Substitutions in an antibody Fv directed at an AsnC/Lrp ligand binding domain

A lone arginine stands among the acidic and hydrophobic residues of the site examined here, on a transcription regulator AsnC/Lrp ligand binding domain-containing protein from Nitrososphaerota. All structures and outcomes below were computed, and none was measured.

Target sequence: MDIDESQLGFGVKAYVGINRDPKFKTDIHESLLEIPEIDRIIEVTGRFDLMVGALAEDLEQLHNIVVDKIGKIDGIQNTETFVELERTEKSPMYLSN

Starting Fv: VH: QVQLQQSGAEVMKPGASVKISCKGTGYSFTMGFIEWVKQRPGHGLERIGEIDPGNGETNYNEKFRGKATFTADKSSKTAYMQLSSLTSEDSAVYYCARRLGEFLPIEYWGQGTSVTVSS VL: DVLMTQTPLSLPVSLGDQASISCRSSQSLLNEYGMNLLEWYLQKPGQSPKLLIYKGKFRYSGVPDRFSGSGSGTDFTLKISRVEAEDLGVYYCFQNLHLPYTFGGGTKLEIK

The two are predicted to dock like this:
């Protein structure tokens, strides 16, 4: 993907998909809460158990969060990182009140 | 090495306007929010509002709508707050501070800018 | 607006005492992700505020372990196990869940 100069120096928003040992569910949740860059913890279905939102200043810091903070938590089995490139938000519109 | 450097102290006459600057270095200026906080002598901290420097969106406490105006200049990595129609009630120290993002704390504070409105 | 009530307003102590400061919010500060969006700041005389505690209970980097935060929902407590001279100043709680975000009125920790 091409990144123009106006995007240089922007921070990074990411979602980290996590599979976990259910024995550690409460301990993992508490450990994730302690990480200051994490702003969301979402329990999901499908190929991951959790999707965790994280903010980082750059890709190097994001890597450190994922490897050195999230990846060191006991009970995490694997992770996959999805870097947000662009977000479009739309509010639902209700017809006929 | 995150640093928020504010402009110097101001002594103003009633009815004037003042513009306070806040230059951010050592971090991604467009990530997160710049908070503006008022502290009158003998009073606590009062949040005025915030600006998202990335898109220019602002959020004001209604108490300060019409009094304070926020802007940001991405190229100079500087946020500004203008206070209009100054009265003695506006005499205070004003802080800029960086909040890391939605649901995240205010991690870094500027040194404060004293504004004195002499009658 | 969410009202943040701190007690006491002034807390005189001797060095080495335990100190306990209360913060009560008019609305729950627990969000849907299990985060209590409540922070504690210390403003020492002549200085800018500094972050001590975030998400209700976690110490920010570099904050001594004699500081601890507890509570959930509407009732929060900051404790200092052994007060030192560098701990003197005004402590503020702050909520960042409900707009407009609001500070508590402050608690001055001072020598008796």
């Amino acid at each position: 993907m091409d990144i123009d100069e106006s995007q240089l120096g922007f921070g990074v928003k990411a979602y980290v998909g996590i599979n976990r040992d259910p024995k550690f569910k409460t301990d993992i949740h508490e450990s994730l809460l302690e990480i200051p860059e994490i702003d969301r913890i979402i329990e999901v279905t499908g190929r991951f158990d959790l999707m965790v939102g994280a903010l980082a200043e750059d890709l190097e810091q994001l890597h450190n969060i994922v490897v050195d903070k999230i990846g060191k938590i006991d009970g995490i089995q694997n992770t996959e990182t999805f870097v947000e490139l662009e977000r479009t938000e739309k509010s639902p519109m209700y017809l006929s009140n | 090495q995150v640093q928020l450097q504010q402009s110097g102290a101001e002594v103003m006459k009633p009815g004037a306007s003042v513009k306070i600057s806040c230059k951010g270095t050592g971090y991604s200026f467009t990530m997160g929010f710049i908070e503006w906080v008022k502290q009158r002598p003998g009073h606590g901290l009062e949040r005025i509002g915030e600006i998202d420097p990335g898109n220019g969106e602002t959020n004001y406490n209604e108490k300060f709508r019409g009094k304070a105006t926020f802007t940001a200049d991405k190229s100079s990595k500087t946020a500004y707050m203008q206070l209009s129609s100054l009265t003695s009630e506006d005499s205070a120290v004003y802080y800029c501070a960086r909040r890391l993002g939605e649901f995240l704390p205010i991690e870094y504070w500027g040194q404060g800018t004293s504004v004195t409105v002499s009658s | 607006d969410v009202l943040m009530t701190q007690t006491p307003l002034s807390l005189p102590v001797s060095l080495g005492d335990q100190a306990s400061i209360s913060c009560r919010s008019s609305q729950s500060l627990l969000n849907e992700y299990g985060m209590n969006l409540l922070e504690w700041y210390l403003q020492k005389p002549g200085q800018s505020p500094k972050l001590l505690i975030y998400k209700g209970k976690f110490r920010y980097s570099g904050v001594p372990d004699r500081f601890s935060g507890s509570g959930s929902g509407t009732d929060f407590t900051l404790k200092i196990s052994r007060v030192e001279a560098e701990d003197l100043g005004v402590y503020y709680c702050f909520q960042n869940l409900h707009l407009p975000y609001t500070f508590g009125g402050g608690t001055k920790l001072e020598i008796k």

Binder residues are marked HC (heavy chain) or LC (light chain) and numbered sequentially along each chain; unmarked residues belong to the target. Each variant was made from the best design so far, the template.

HC M31F replaced a CDR-H1 methionine that lay against G11 and L55. Predicted binding worsened sharply. No reliable pose emerged, so a poor fit of the rigid ring in this template was only a possible explanation.

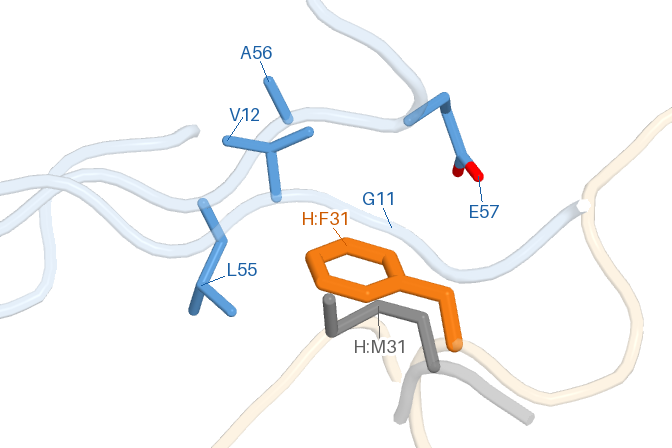
HC M31F overlaid on the template pose near G11, V12 and L55, with the old side chain gray, the new one orange and target residues blue. Only one of the repeated predictions is pictured each time, with dashes for its possible hydrogen bonds; the text counts only contacts that most of the models share.

HC S28G removed a CDR-H1 serine that touched F10 and hydrogen-bonded to E57 and the G9 backbone. Carrying it, the binder was predicted to bind far worse than the template. Its placement was uncertain; losing the hydroxyl or loosening the loop may have been responsible.

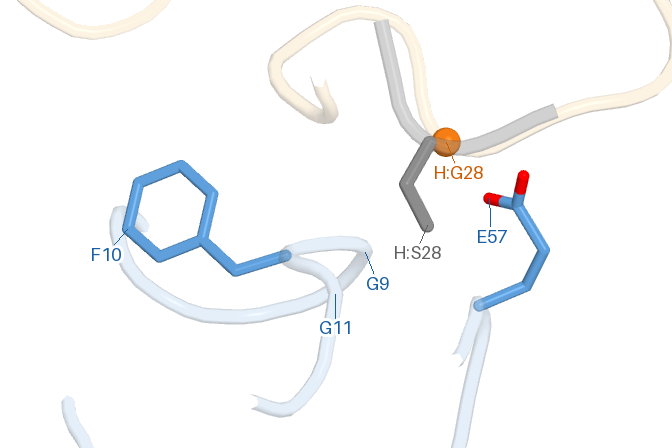
HC S28G overlaid on the template pose beside G9, F10 and E57.

HC S28Y + HC E102W + LC F58L changed that serine, a CDR-H3 glutamate paired with R40, and a CDR-L2 ring resting on L33 and E34. The variant was expected to be much less able to bind. It could not be placed confidently, and no single substitution could be blamed.

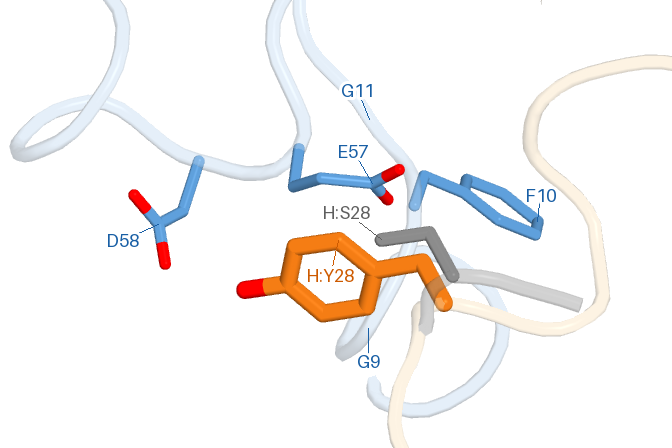
HC S28Y overlaid on the template pose near G9, F10 and E57.

LC K57N replaced the CDR-L2 lysine that formed a salt bridge with E30 on the target helix. Modelled binding fell steeply. No dependable pose remained, plausibly because the shorter, neutral asparagine could not preserve the charge pair.

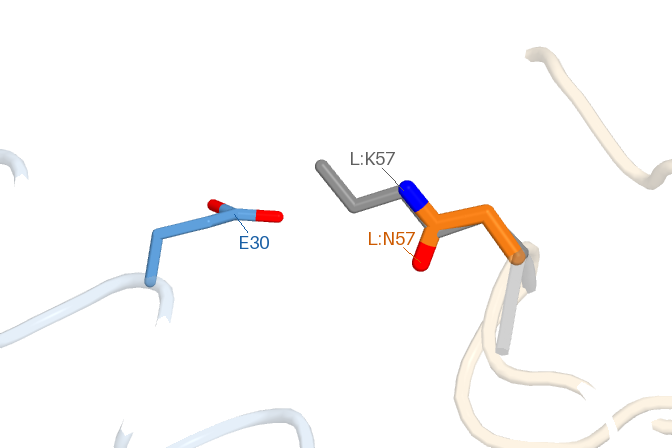
LC K57N overlaid on the template pose beside E30.

LC Y33D put aspartate in place of a CDR-L1 tyrosine lying against R40. With it, the binder was computed to bind far worse than the template. Its contacts were unresolved, but the result suggested that an opposite charge could not replace a broad ring against this arginine.

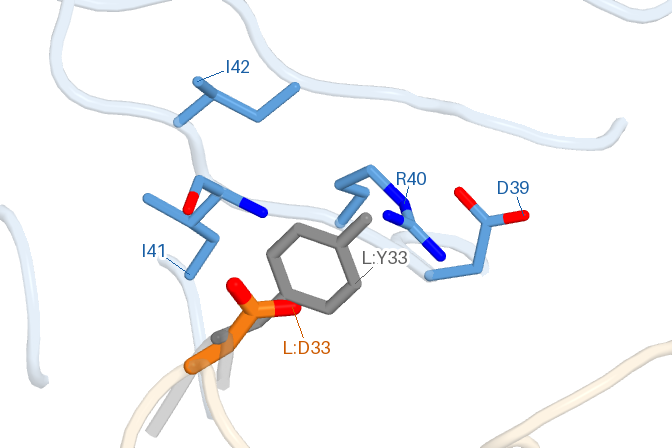
LC Y33D with D39, R40, I41 and I42.

HC S28R + HC T30Q + HC F103D altered the hydrogen-bonding serine, a CDR-H1 threonine grazing F10, and a CDR-H3 phenylalanine grazing D39 and R40. The variant was predicted to be far less able to bind. No clear pose emerged to separate the three effects.

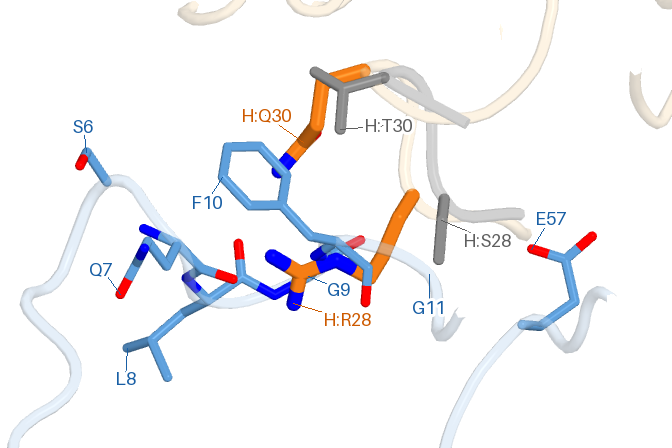
HC S28R + HC T30Q overlaid on the template pose near G9, F10 and E57.

LC G34I added a branched side chain at a CDR-L1 glycine that only brushed H29 and L33. Predicted binding improved, and the variant became the template. The isoleucine touched the same residues just as lightly, so the contacts did not explain the gain.

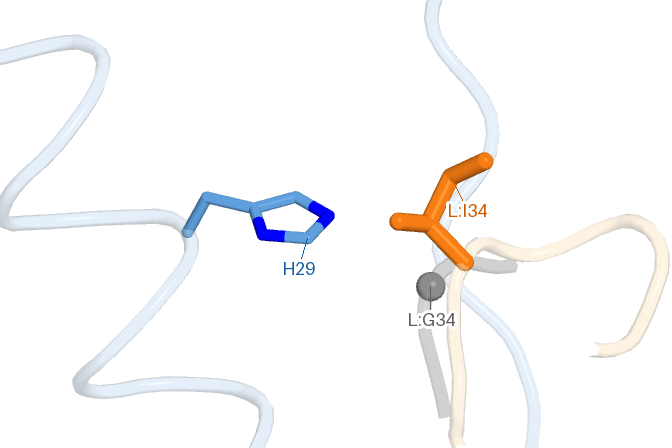
LC G34I beside H29.

LC Y101F removed the hydroxyl from a CDR-L3 tyrosine with no persistent target contact. Carrying it, the binder was modelled as binding far worse than the template. The pose became uncertain, and no direct contact accounted for the loss.

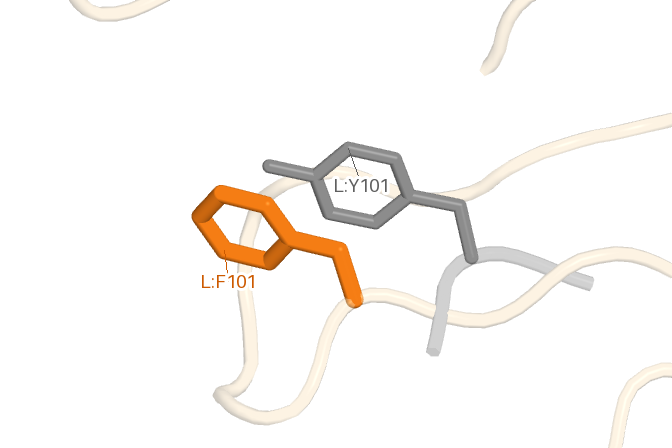
LC Y101F, with no target residue close enough to be drawn.

LC M35Y replaced a CDR-L1 methionine nestled against L33, D39 and R40. The variant was expected to be much less able to bind. No reliable pose was found; this spot between helix and strand may suit a flexible chain better than a bulky ring.

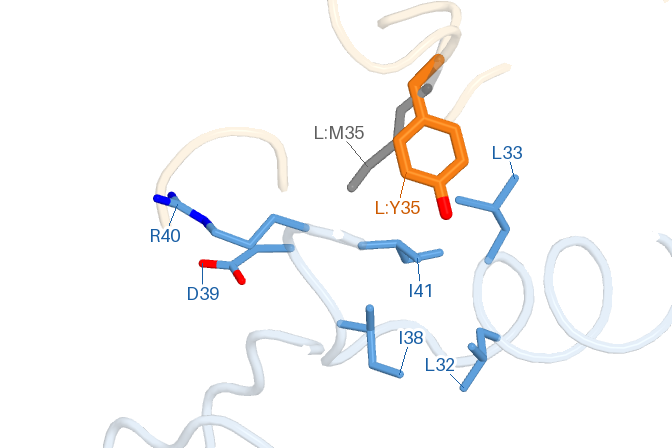
LC M35Y overlaid on the template pose near L33, D39 and R40.

HC G101S + HC L104I + LC Y54F changed a CDR-H3 glycine grazing L55, a CDR-H3 leucine against E37, D39 and L55, and a framework tyrosine that touched E34 and P36 and hydrogen-bonded to the E34 backbone. Computed binding worsened greatly. The serine packed against L55, but the isoleucine lost that contact and the phenylalanine lost the hydrogen bond. Elsewhere, HC E107 approached the like-charged E37. These costs may have outweighed new contacts from HC S28 to G9 and from LC K55 to L33.

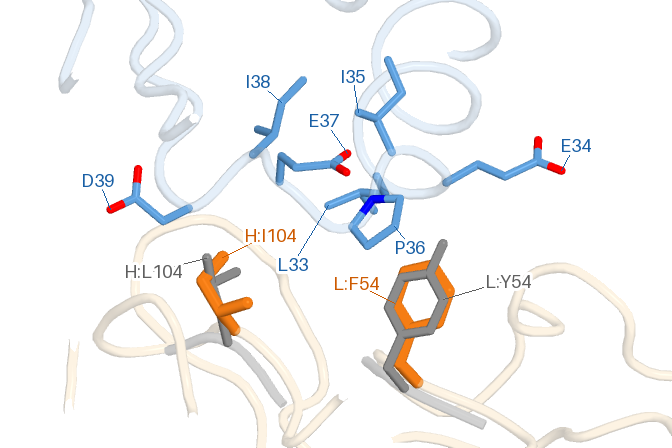
HC L104I + LC Y54F with E34, P36, E37 and D39.

HC M31F + HC R99A + LC Y101F changed the methionine then touching G11, V12 and L55, along with CDR-H3 and CDR-L3 residues that lacked stable target contacts. The binder was predicted to bind better than the template, and all three substitutions were carried forward. HC F31 kept the methionine's contacts and added K13, while the other two still made no lasting contact. HC L100 gained A56 and E57, and LC M35 gained I38, although the HC S28 backbone hydrogen bond to E57 and the HC E102 salt bridge to R40 disappeared. Both phenylalanine substitutions had fared badly alone, so their effects apparently depended on context. Removing the arginine may have let the loops settle differently, but no variant isolated that change.

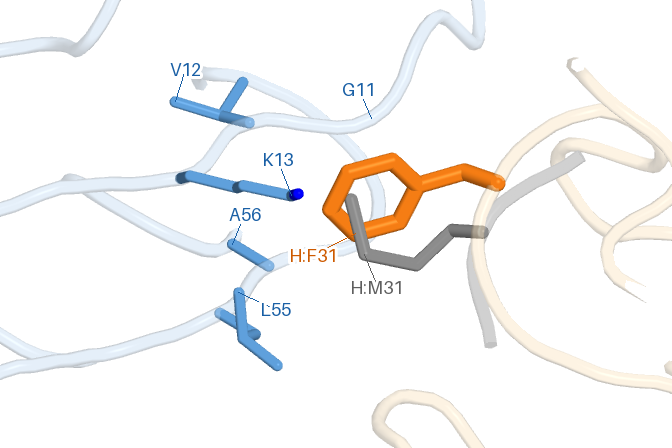
HC M31F with G11, V12, K13, L55 and A56.

LC I34G restored glycine where the isoleucine now rested on H29. The variant was expected to be about as able to bind, and the template was retained. Glycine only brushed L33, suggesting that the isoleucine mattered little in this background.

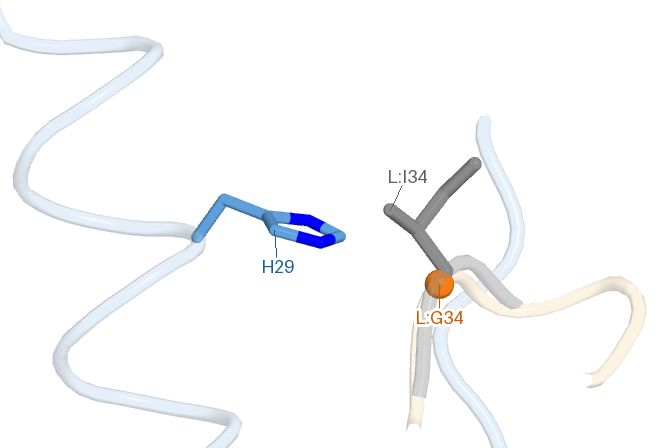
LC I34G beside H29.

LC Y33F + LC I34Q + LC Y54M changed the tyrosine against R40, I41 and I42, the isoleucine on H29, and the tyrosine on E34 and P36. Predicted binding dropped sharply. The phenylalanine lost I41, the glutamine made no stable contact, and the methionine kept only P36. HC F31 also shifted from V12 and K13 toward A56 and E57. Losing the E34 backbone hydrogen bond was again a possible contributor.

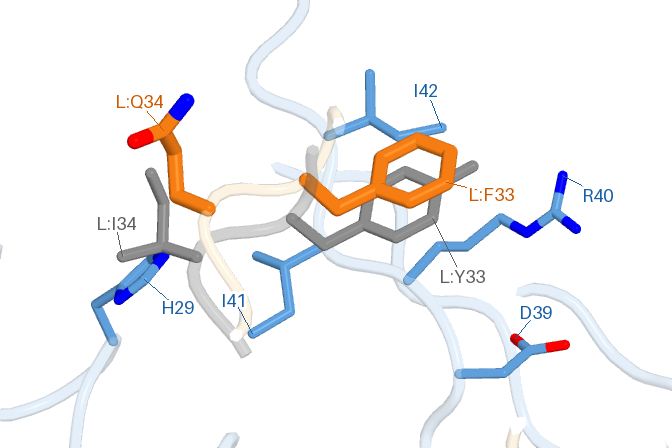
LC Y33F + LC I34Q with H29, R40, I41 and I42.

HC L100T shortened a CDR-H3 leucine lying across L55, A56 and E57. With it, the binder was computed to bind far worse than the template. Threonine kept L55 and hydrogen-bonded to E57, which apparently did not repay the lost packing.

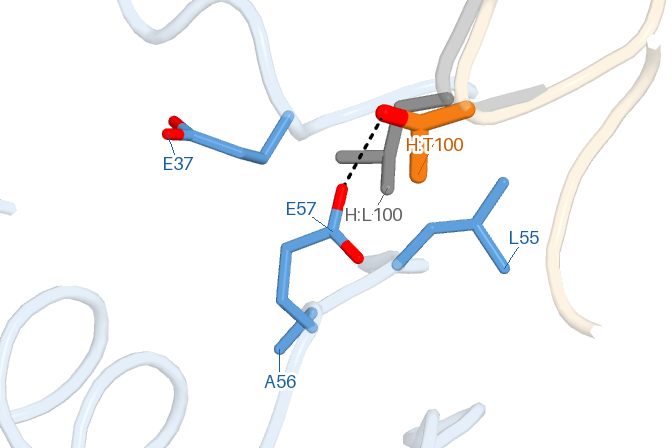
HC L100T with E37, L55, A56 and E57.

HC L100F placed a ring at that same position over L55, A56 and E57. The variant was predicted to be much less able to bind. Phenylalanine merely grazed E37, and HC F31 again traded V12 and K13 for A56 and E57. Together with the threonine result, this suggested a need for leucine's size and shape as well as its hydrophobicity.

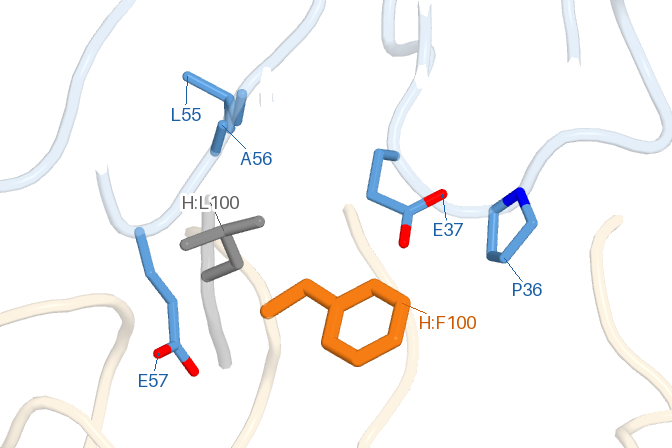
HC L100F with E37, L55, A56 and E57.

HC L100F + HC L104G + LC F58W changed that leucine, the leucine on E37, D39 and L55, and the phenylalanine on L33 and E34. Modelled binding worsened greatly, and no trustworthy pose remained. HC L100F had been damaging alone, so the effects of the other two could not be judged.

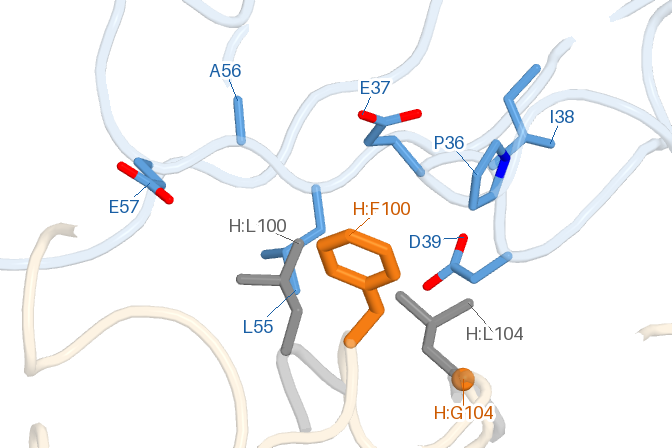
HC L100F + HC L104G overlaid on the template pose near E37, D39, L55 and E57.

HC L104G + LC I34G + LC F101Y removed the leucine on E37, D39 and L55 and the isoleucine on H29, and restored tyrosine at a position without steady target contact. The binder was expected to bind far worse than the template. HC G104 and LC Y101 made no lasting contacts, and LC G34 only brushed L33. HC L100 lost L55, and HC F31 slid from V12 and K13 to A56 and E57. Since LC I34G alone had been neutral, lost leucine packing was a likely cause, although the tyrosine could have contributed.

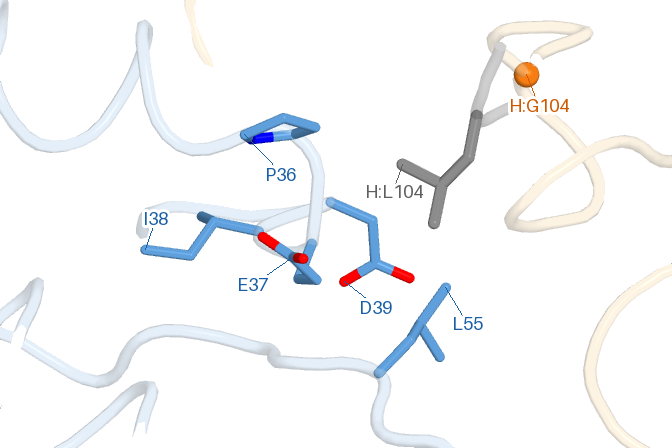
HC L104G with E37, D39 and L55.

The best design overall carried HC M31F + HC R99A + LC G34I + LC Y101F. It was predicted to bind far better than the starting Fv, with moderate confidence in the modelled interface.

Final Fv: VH: QVQLQQSGAEVMKPGASVKISCKGTGYSFTFGFIEWVKQRPGHGLERIGEIDPGNGETNYNEKFRGKATFTADKSSKTAYMQLSSLTSEDSAVYYCARALGEFLPIEYWGQGTSVTVSS VL: DVLMTQTPLSLPVSLGDQASISCRSSQSLLNEYIMNLLEWYLQKPGQSPKLLIYKGKFRYSGVPDRFSGSGSGTDFTLKISRVEAEDLGVYYCFQNLHLPFTFGGGTKLEIK

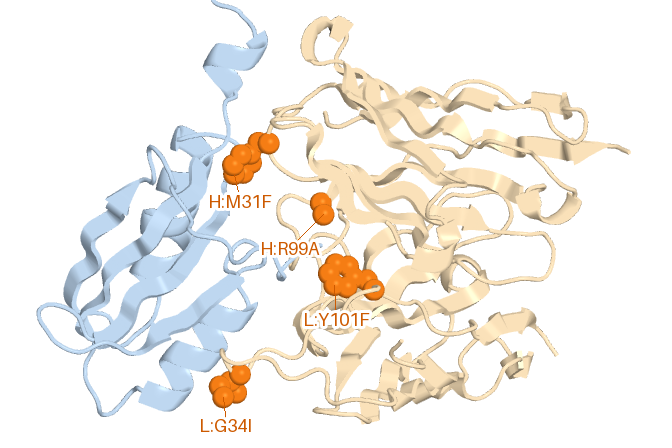
The final complex, with the target pale blue, the binder pale orange and side chains that differ from the start as orange spheres.

Overall, the predictions favored closely fitted hydrophobic side chains around L55: leucines at HC 100 and HC 104, and phenylalanine at HC 31, the last only when introduced with HC A99 and LC F101. Around R40 they favored the ring of LC Y33 and the flexible LC M35. Along the helix and adjoining loop, the preferred design used LC F58 for packing, and LC Y54 and the untested LC K55 for hydrogen bonds to the target backbone. Positive side chains met two glutamates, LC K57 at E30 and the untested HC R98 at E57. Isoleucine at LC 34 helped early but was later dispensable.

The predictions argued against threonine or phenylalanine at HC 100, aspartate at LC 33, tyrosine at LC 35, asparagine at LC 57 and, at least in the starting design, glycine at HC 28. Replacing HC L104, LC Y54 or LC F58 was also disfavored, although that evidence came only from combined substitutions.